Stepwise edits to a minibinder against a glycosyltransferase 2-like protein

The target is a glycosyltransferase 2-like domain-containing protein from Xanthomonadaceae.

Target sequence: MSAPLPLSGVVITRNEADRIGRCLDSMRGLCAELLVVDSGSTDDTVAVATAHGARVVHQDWLGYAAQKTFANTLAAHDWLLLLDADEWLSPGTADAIRALFSDGRVEQADAWLLTRRNRFLGHRLRGGEPMERLVRAGWRYLPSQVHERPDLAGKTVRALDADFEHDTSRSHAEHVAKLSRYAQLWAQQRAEAGKRAGALDGPLHAAAYLLKQYLLRGAFVDGAAGWRFHCAQAGYVLEKYRRLRALSRNL

Starting binder sequence: DLQSELYELYYDIKDQADEKGELNDDDYDDFKDDYYYVIDKNPKDDKKLKKFIKEFKKYYKELKKK

Backbone model:
Amino acid sequence: MSAPLPLSGVVITRNEADRIGRCLDSMRGLCAELLVVDSGSTDDTVAVATAHGARVVHQDWLGYAAQKTFANTLAAHDWLLLLDADEWLSPGTADAIRALFSDGRVEQADAWLLTRRNRFLGHRLRGGEPMERLVRAGWRYLPSQVHERPDLAGKTVRALDADFEHDTSRSHAEHVAKLSRYAQLWAQQRAEAGKRAGALDGPLHAAAYLLKQYLLRGAFVDGAAGWRFHCAQAGYVLEKYRRLRALSRNL
Amino acid sequence: DLQSELYELYYDIKDQADEKGELNDDDYDDFKDDYYYVIDKNPKDDKKLKKFIKEFKKYYKELKKK
Repeated sequence: MSAPLPLSGVVITRNEADRIGRCLDSMRGLCAELLVVDSGSTDDTVAVATAHGARVVHQDWLGYAAQKTFANTLAAHDWLLLLDADEWLSPGTADAIRALFSDGRVEQADAWLLTRRNRFLGHRLRGGEPMERLVRAGWRYLPSQVHERPDLAGKTVRALDADFEHDTSRSHAEHVAKLSRYAQLWAQQRAEAGKRAGALDGPLHAAAYLLKQYLLRGAFVDGAAGWRFHCAQAGYVLEKYRRLRALSRNL
Repeated sequence: DLQSELYELYYDIKDQADEKGELNDDDYDDFKDDYYYVIDKNPKDDKKLKKFIKEFKKYYKELKKK
């Protein structure tokens, strides 16, 4: 129906064959180009991405900041729509982006924040995270300790009332394993900084987390999937302080 | 502009909290929820943006002391 915008959809990926098709399809017809930078998939990711209309380029992993920056340099258009392979545009977002281009408002900023809505085991969780997902060509990322940071020097950023969806984890087990790794890193950093934890810090913080989410922020409306998510998060809080206490006692 | 200033401040605070091991503390969670709320619900309300910038700069200063 509507013609594509002069807009490049950009995705970096590795081993996302089961998810990248939905990501690309959500941008198909909106973006004049779909670009995928693959860092060495061993599954069908490249074949799926190609079948869904993407131009696929191989680039050995450079780290998140450098990989994203490199991918952005390959785009053919002056505006980029950035998604991770486990993300996809929500209904209505393509229309919001088209409206932004058609009335010339897109030029009022260097980057537009879309709101990421997290899903857990098929269920949409409460809240969202604004993230710069519609950006000018040449958008760069800077390295940080555990994450990348957009290069915001001299840039204008605006919020756009538009959402995209994010699968947080493929399974409960995968989610718990990820949280355990984060707990280890967190505890090591705090122990190296001389921080300590008592025997009750973990249980008290975990209980406070559940009380806050369940009673104050209405987590009960997210159903059984919400309960499983928040229990995993509380377990993560408990593990953080347990690990910090163990490291602190051995100093 | 205020939205840009706020977004840069959000990353400054996030980086500092990460460096100090504070990313999962209650104060950081409250800051994050306030930032998400103002951008999601009130991104063009300059009065609220200025209020939160001031509050977030105060929090940022406290984080640096840790």

All structures and outcomes below are computed predictions, and none has been tested experimentally.

Step 1 edits the starting binder, the first incumbent, with Glu22→Tyr and Tyr35→His. Glu22 forms a salt bridge with target Arg190, and Tyr35 rests on target Pro130. With these edits, the incumbent is predicted to remain the better binder. Tyr22 hydrogen-bonds to and lies against Arg190, while His35 finds no steady partner. Losing either the charge pair or the ring contact with proline could be responsible.

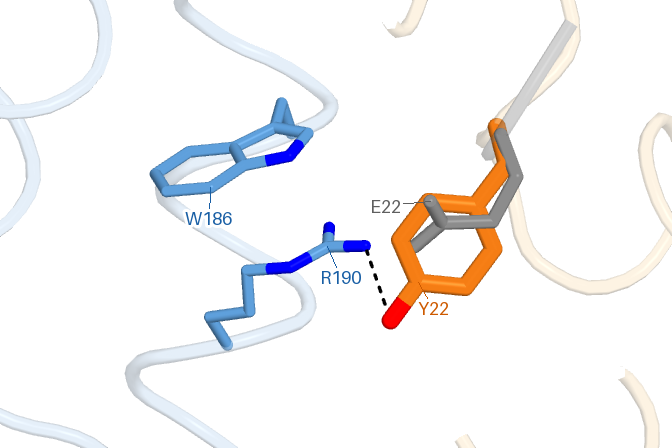
Glu22→Tyr near target Trp186 and Arg190, with the old binder laid onto the new pose, the old side chain gray, the new one orange and target residues blue. Dashes in these pictures mark polar contacts in a single prediction; some don't hold up in repeat predictions, and the text doesn't count them.

Step 2 combines Tyr10→Phe, Glu19→Lys and Asp29→Phe. Tyr10 grazes target Glu129, Glu19 grazes target Gln145, and Asp29 has no steady contact. Grafting these onto the incumbent leaves its predicted grip essentially unchanged, and they are dropped. Phe10 has no lasting partner, Lys19 still grazes Gln145, and Phe29 only brushes target Lys212 and Gln213, so little seems gained or lost.

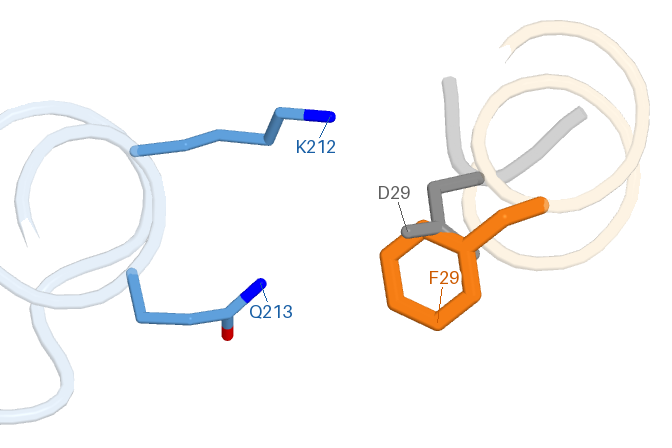
Asp29→Phe with target Lys212 and Gln213.

Step 3 makes Asn24→Asp, Asp33→Glu and Asp40→Thr. Asn24 lightly touches target Trp186, Tyr236 and Lys240, while Asp33 and Asp40 pair with target Arg217 and Arg117, respectively. The mutant is expected to bind more avidly and becomes the incumbent. Asp24 hydrogen-bonds to Trp186 and forms a salt bridge with Lys240, Glu33 lies against Arg217, and Thr40 meets target Thr115 and Pro130. Binder Asp26 and Asp29 also gain salt bridges. More acid engaging this basic surface plausibly helps, though no edit is isolated.

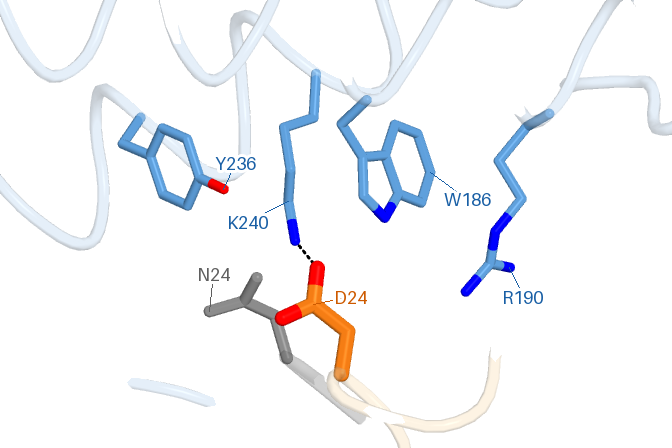
Asn24→Asp with target Trp186, Arg190, Tyr236 and Lys240.

Step 4 makes Glu8→Arg, where Glu8 lies against target Leu152, and Ile39→Phe, where Ile39 contacts target Pro130. With both in place, the incumbent is predicted to be outperformed, and the mutant succeeds it. Arg8 keeps the Leu152 contact, while Phe39 reaches target Leu113 as well as Pro130. Binder Tyr10 and Lys14 also engage target Glu129. The larger ring may cover the nonpolar patch more fully, but its share cannot be separated from that of Arg8.

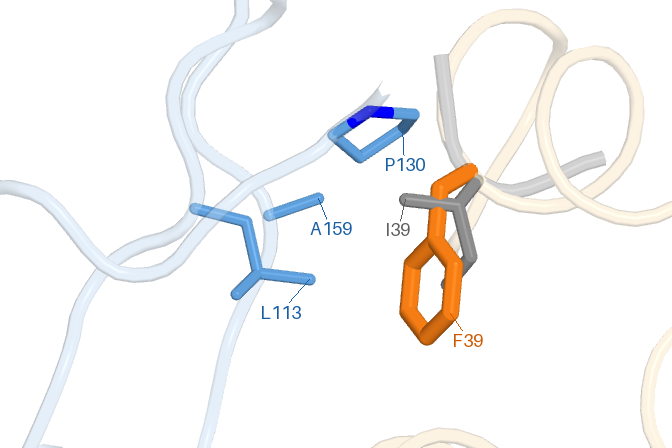
Ile39→Phe with target Leu113, Pro130 and Ala159.

Step 5 combines Asp1→Glu, Tyr7→Trp and Asp29→Gln. Asp1 pairs with target Arg158, and Asp29 with target Lys212 and Arg217. Tyr7 sits among target Leu113, Glu132, Leu152 and Val157, hydrogen-bonding to the side chain and backbone of Glu132. These edits greatly loosen the predicted grip and are discarded. No reliable pose emerges, so new contacts cannot be read. Tryptophan, bulkier and lacking a hydroxyl, may not fit the tyrosine's site, although the other edits could contribute.

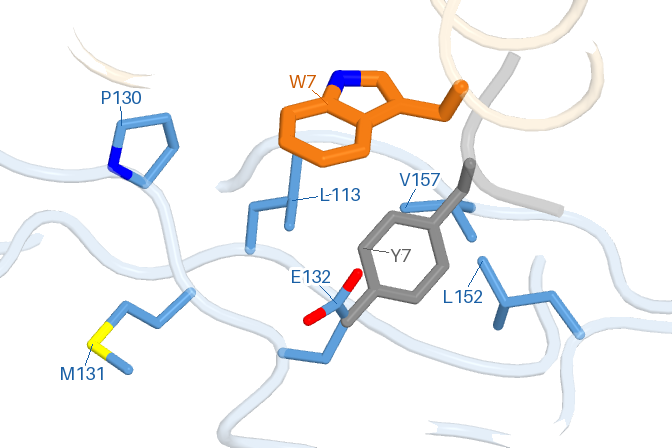
Tyr7→Trp with target Leu113, Glu132, Leu152 and Val157.

Step 6 makes Asp18→Glu and Glu22→Tyr. Asp18 contacts target Gln145 and Val146, hydrogen-bonding to the latter's backbone, and Glu22 pairs with target Arg190. The mutant should, by prediction, bind much as the incumbent does, so the incumbent stays. Glu18 retains only packing against Val146, and Tyr22 lies along Arg190. Both original polar contacts appear dispensable, which points toward Tyr35→His as the cost in step 1.

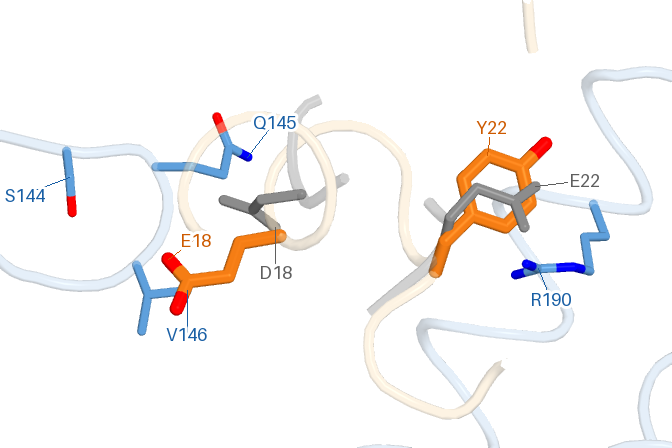
Asp18→Glu and Glu22→Tyr with target Gln145, Val146 and Arg190.

Step 7 introduces Gln3→Met, Tyr10→Asn and Tyr36→Asn. On the target, Gln3 lies against Arg158 and hydrogen-bonds to the Ala159 backbone, Tyr10 hydrogen-bonds to Glu129, and Tyr36 covers Thr115, Gly127 and Gly128. If these go ahead, the incumbent is predicted to be the better binder, so it is retained. Met3 packs without the hydrogen bond, Asn10 loses contact, and Asn36 bonds to the Gly128 backbone. Binder Lys14 also loses Glu129. The forfeited polar contacts may outweigh the new ones.

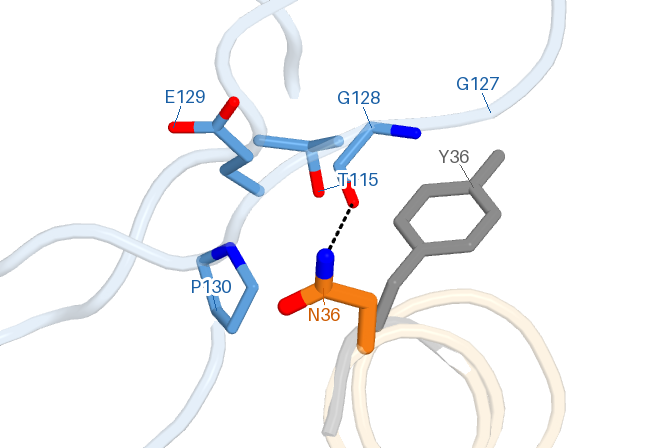
Tyr36→Asn with target Thr115, Gly127, Gly128, Glu129 and Pro130.

Step 8 combines Tyr10→Trp, Asp15→His and Glu33→Gln. Tyr10 bonds to target Glu129, Asp15 pairs with target Arg149, and Glu33 now pairs with target Arg126 and Arg217. Grafting them on loosens the modelled grip, and they are dropped. Trp10 has no steady partner, His15 hydrogen-bonds to Arg149, and Gln33 merely rests on Arg217. Removing two acids that face arginines is a likely cost, confounded with the change at position 10.

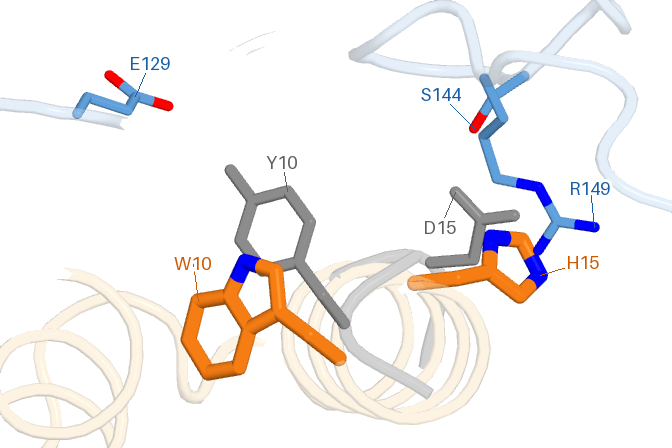
Asp15→His and Tyr10→Trp with target Glu129, Ser144 and Arg149.

Step 9 makes Asp24→Asn and Phe39→Leu. Asp24 now hydrogen-bonds to target Tyr236 and pairs with target Lys240, while Phe39 spans target Leu113 and Pro130. The mutant is expected to bind less avidly and is set aside. Asn24 touches target Trp186 and keeps a backbone hydrogen bond to Lys240 but no salt bridge, and Leu39 reaches only Pro130. This undoes features gained in steps 3 and 4, suggesting that at least one matters.

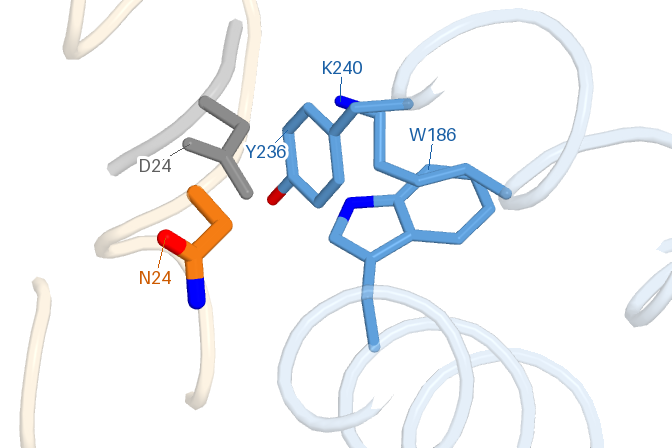
Asp24→Asn with target Trp186, Tyr236 and Lys240.

Step 10 makes Glu19→Tyr and Glu22→Arg. Glu19 lies against target Gln145, and Glu22 pairs with target Arg190. The mutant is predicted to roughly match the incumbent, which stays. Tyr19 keeps the Gln145 contact, and Arg22 has no steady partner. Since even charge reversal is tolerated, the Arg190 salt bridge probably contributes little.

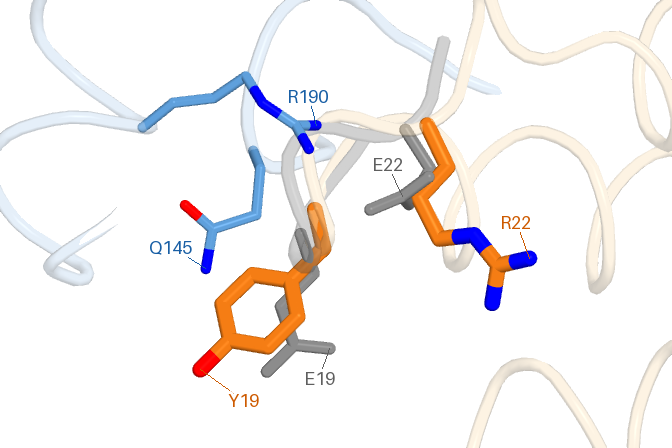
Glu19→Tyr and Glu22→Arg with target Gln145 and Arg190.

Step 11 pairs Tyr11→Met with Glu19→Lys. Tyr11 rests on target Arg149 and Pro150, and Glu19 on target Gln145. The edits leave the computed grip about the same and are not kept. Met11 preserves both contacts and adds target Leu152, while Lys19 only brushes the surface. A flexible nonpolar chain evidently can stand in for the ring.

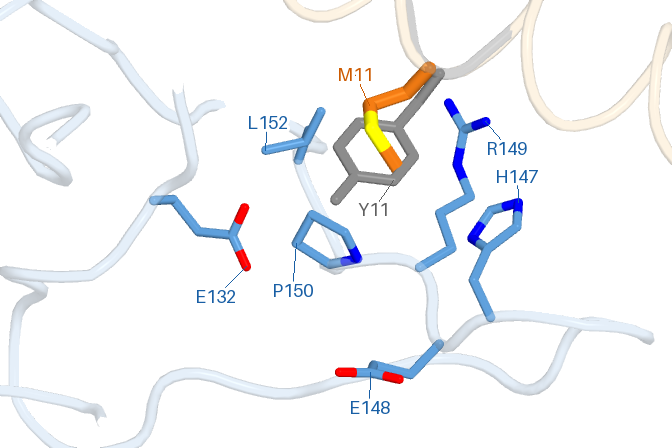
Tyr11→Met with target Arg149, Pro150 and Leu152.

Step 12 combines Ser4→Ile, Tyr10→Arg and Asp18→Tyr. Ser4 hydrogen-bonds to the backbone of target Val157, Tyr10 to target Glu129, and Asp18 to the backbone of target Val146. The mutant is predicted to bind far less avidly and is discarded. Ile4 contacts target Leu113, Val157 and Arg158, Arg10 pairs with Glu129, and Tyr18 bonds to target Gln145. However, the pose shifts, and binder Asp1 and Gln3 lose their hold on target Arg158 and Ala159. Isoleucine, larger and unable to replace serine's hydrogen bond, may displace this end of the first helix.

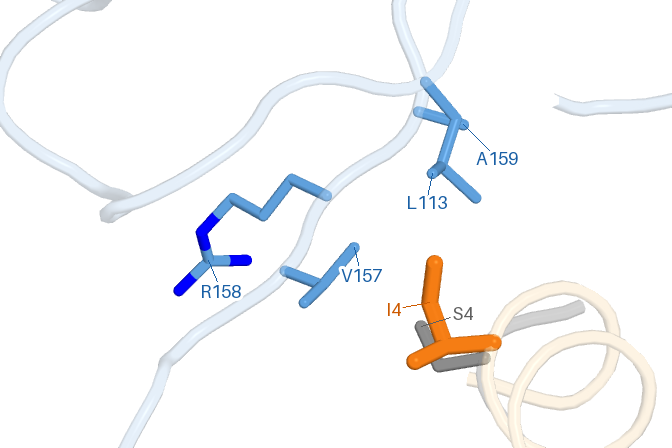
Ser4→Ile near target Leu113, Val157, Arg158 and Ala159, with the old binder laid onto the new pose.

Step 13 makes Lys20→Arg and Asp26→Glu, whose original residues barely reach target Gln189 and Lys212, respectively. The mutant is expected to be about level with the incumbent, which remains. Arg20 grazes target Arg190, and the longer Glu26 forms a salt bridge with Lys212. Binder Glu22 and Glu33 lose bridges to target Arg190 and Arg217, so gains and losses may cancel.

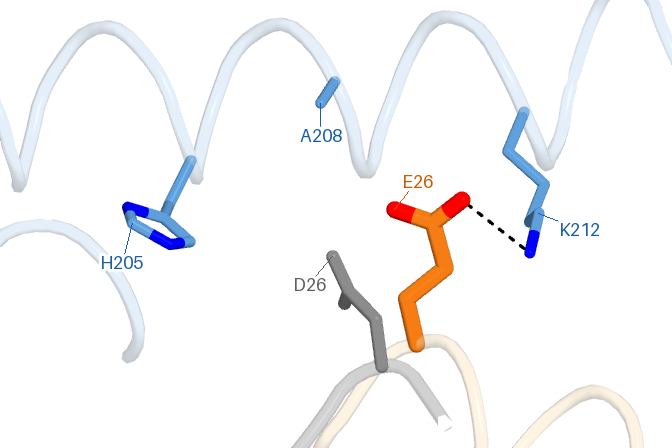
Asp26→Glu with target His205, Ala208 and Lys212.

Step 14 makes Asp29→Gln and Tyr36→Asn. Asp29 pairs with target Lys212 and Arg217, and Tyr36 covers target Thr115, Gly127 and Gly128. Grafting these on barely changes the predicted grip, and the incumbent stands. Gln29 loses contact, Asn36 lies along target Gly128 to Pro130, and binder Lys32 replaces Tyr10 and Lys14 as the partner of target Glu129. This tolerance shifts suspicion to positions 1 and 7 in step 5, and to positions 3 and 10 in step 7.

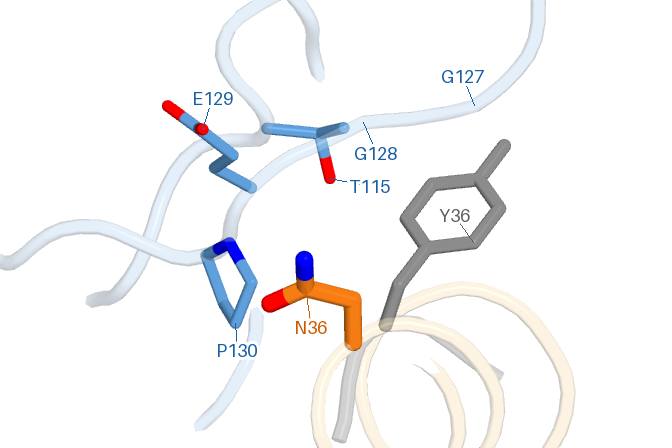
Tyr36→Asn with target Thr115, Gly127, Gly128, Glu129 and Pro130.

Step 15 combines Gln3→Asn, Leu23→Val and Glu33→Arg. On the target, Gln3 engages Arg158 and the Ala159 backbone, Leu23 grazes Val146, and Glu33 pairs with Arg126 and Arg217. The mutant should bind less avidly, according to the prediction, and is dropped. The shorter Asn3 loses the backbone bond, Val23 loses contact, and Arg33 places positive charge beside Arg217. Both lost reach and repulsion are plausible causes.

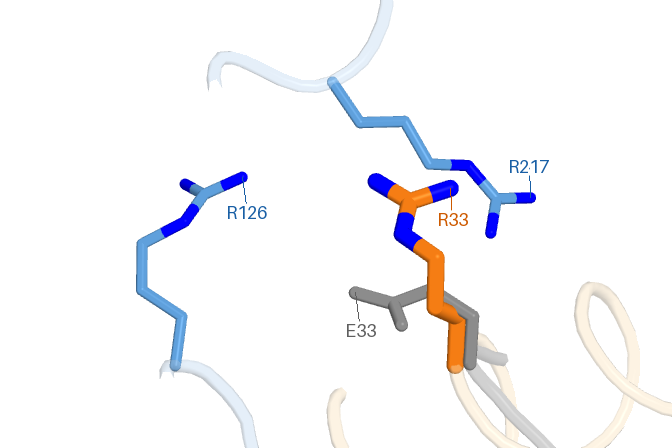
Glu33→Arg with target Arg126 and Arg217.

Step 16 makes Ser4→Thr, Tyr11→Lys and Asp18→Glu. On the target, Ser4 bonds to the Val157 backbone, Tyr11 rests on Arg149 and Pro150, and Asp18 engages Gln145 and Val146. If these go ahead, the incumbent is predicted to be about matched, so it stays. Thr4 preserves the hydrogen bond, Lys11 keeps Pro150, and Glu18 bonds to target His147. The retained hydroxyl probably explains why threonine fits at position 4.

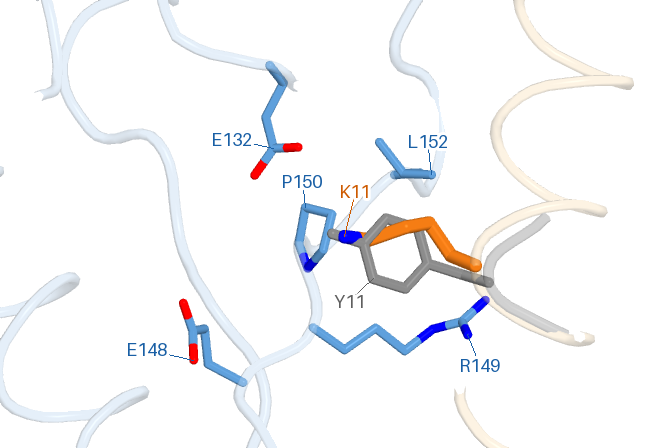
Tyr11→Lys with target Arg149, Pro150 and Leu152.

Step 17 pairs Ser4→Ile with Arg8→His. Ser4 bonds to the backbone of target Val157, and Arg8 lies against target Leu152. The edits loosen the predicted grip and are not kept. Ile4 contacts target Arg158, and His8 barely reaches Leu152. As in step 12, the pose shifts and binder Asp1 and Gln3 lose their contacts, implicating the shared isoleucine, though it is never tested alone.

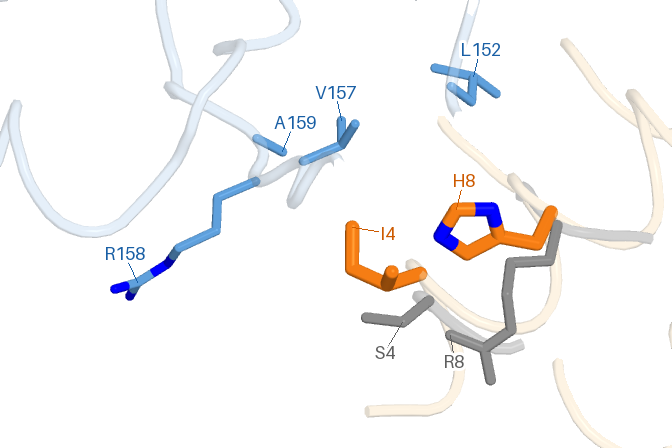
Ser4→Ile and Arg8→His near target Leu152, Val157, Arg158 and Ala159, with the old binder laid onto the new pose.

The best design overall comes from step 4 and is predicted to bind better than the start, with a confidently modelled interface. It carries Glu8→Arg, Asn24→Asp, Asp33→Glu, Ile39→Phe and Asp40→Thr.

Final binder sequence: DLQSELYRLYYDIKDQADEKGELDDDDYDDFKEDYYYVFTKNPKDDKKLKKFIKEFKKYYKELKKK

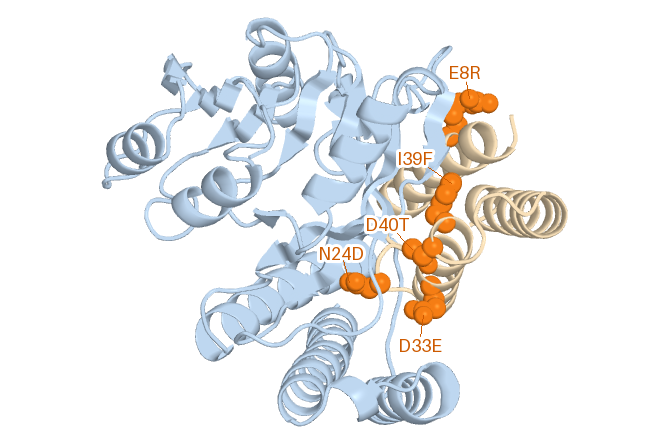
The final complex, with the target pale blue, the binder pale orange and side chains that differ from the start as orange spheres.

The predictions favor a binder whose first helix is anchored to the target's backbone, with Gln3 bonding to Ala159 and a small hydroxyl residue at position 4 bonding to Val157. They also favor aromatic residues on the target's nonpolar patches: Tyr7 among Leu113, Leu152 and Val157, where it also bonds to Glu132, Tyr35 on Pro130, and Phe39 across Leu113 and Pro130. Acids suit the basic surfaces, notably binder Asp15 at Arg149, Asp24 at Lys240, and Glu33 near Arg126 and Arg217. Binder positions 11, 18, 19, 20, 22, 26, 29 and 36 tolerate at least some substitution, and an added salt bridge does not guarantee a predicted gain.

The predictions disfavor isoleucine at binder position 4, tryptophan at 7, asparagine, tryptophan or arginine at 10, and removing or reversing the charge at 33. Because every step changes several residues, these preferences remain inferences about individual positions.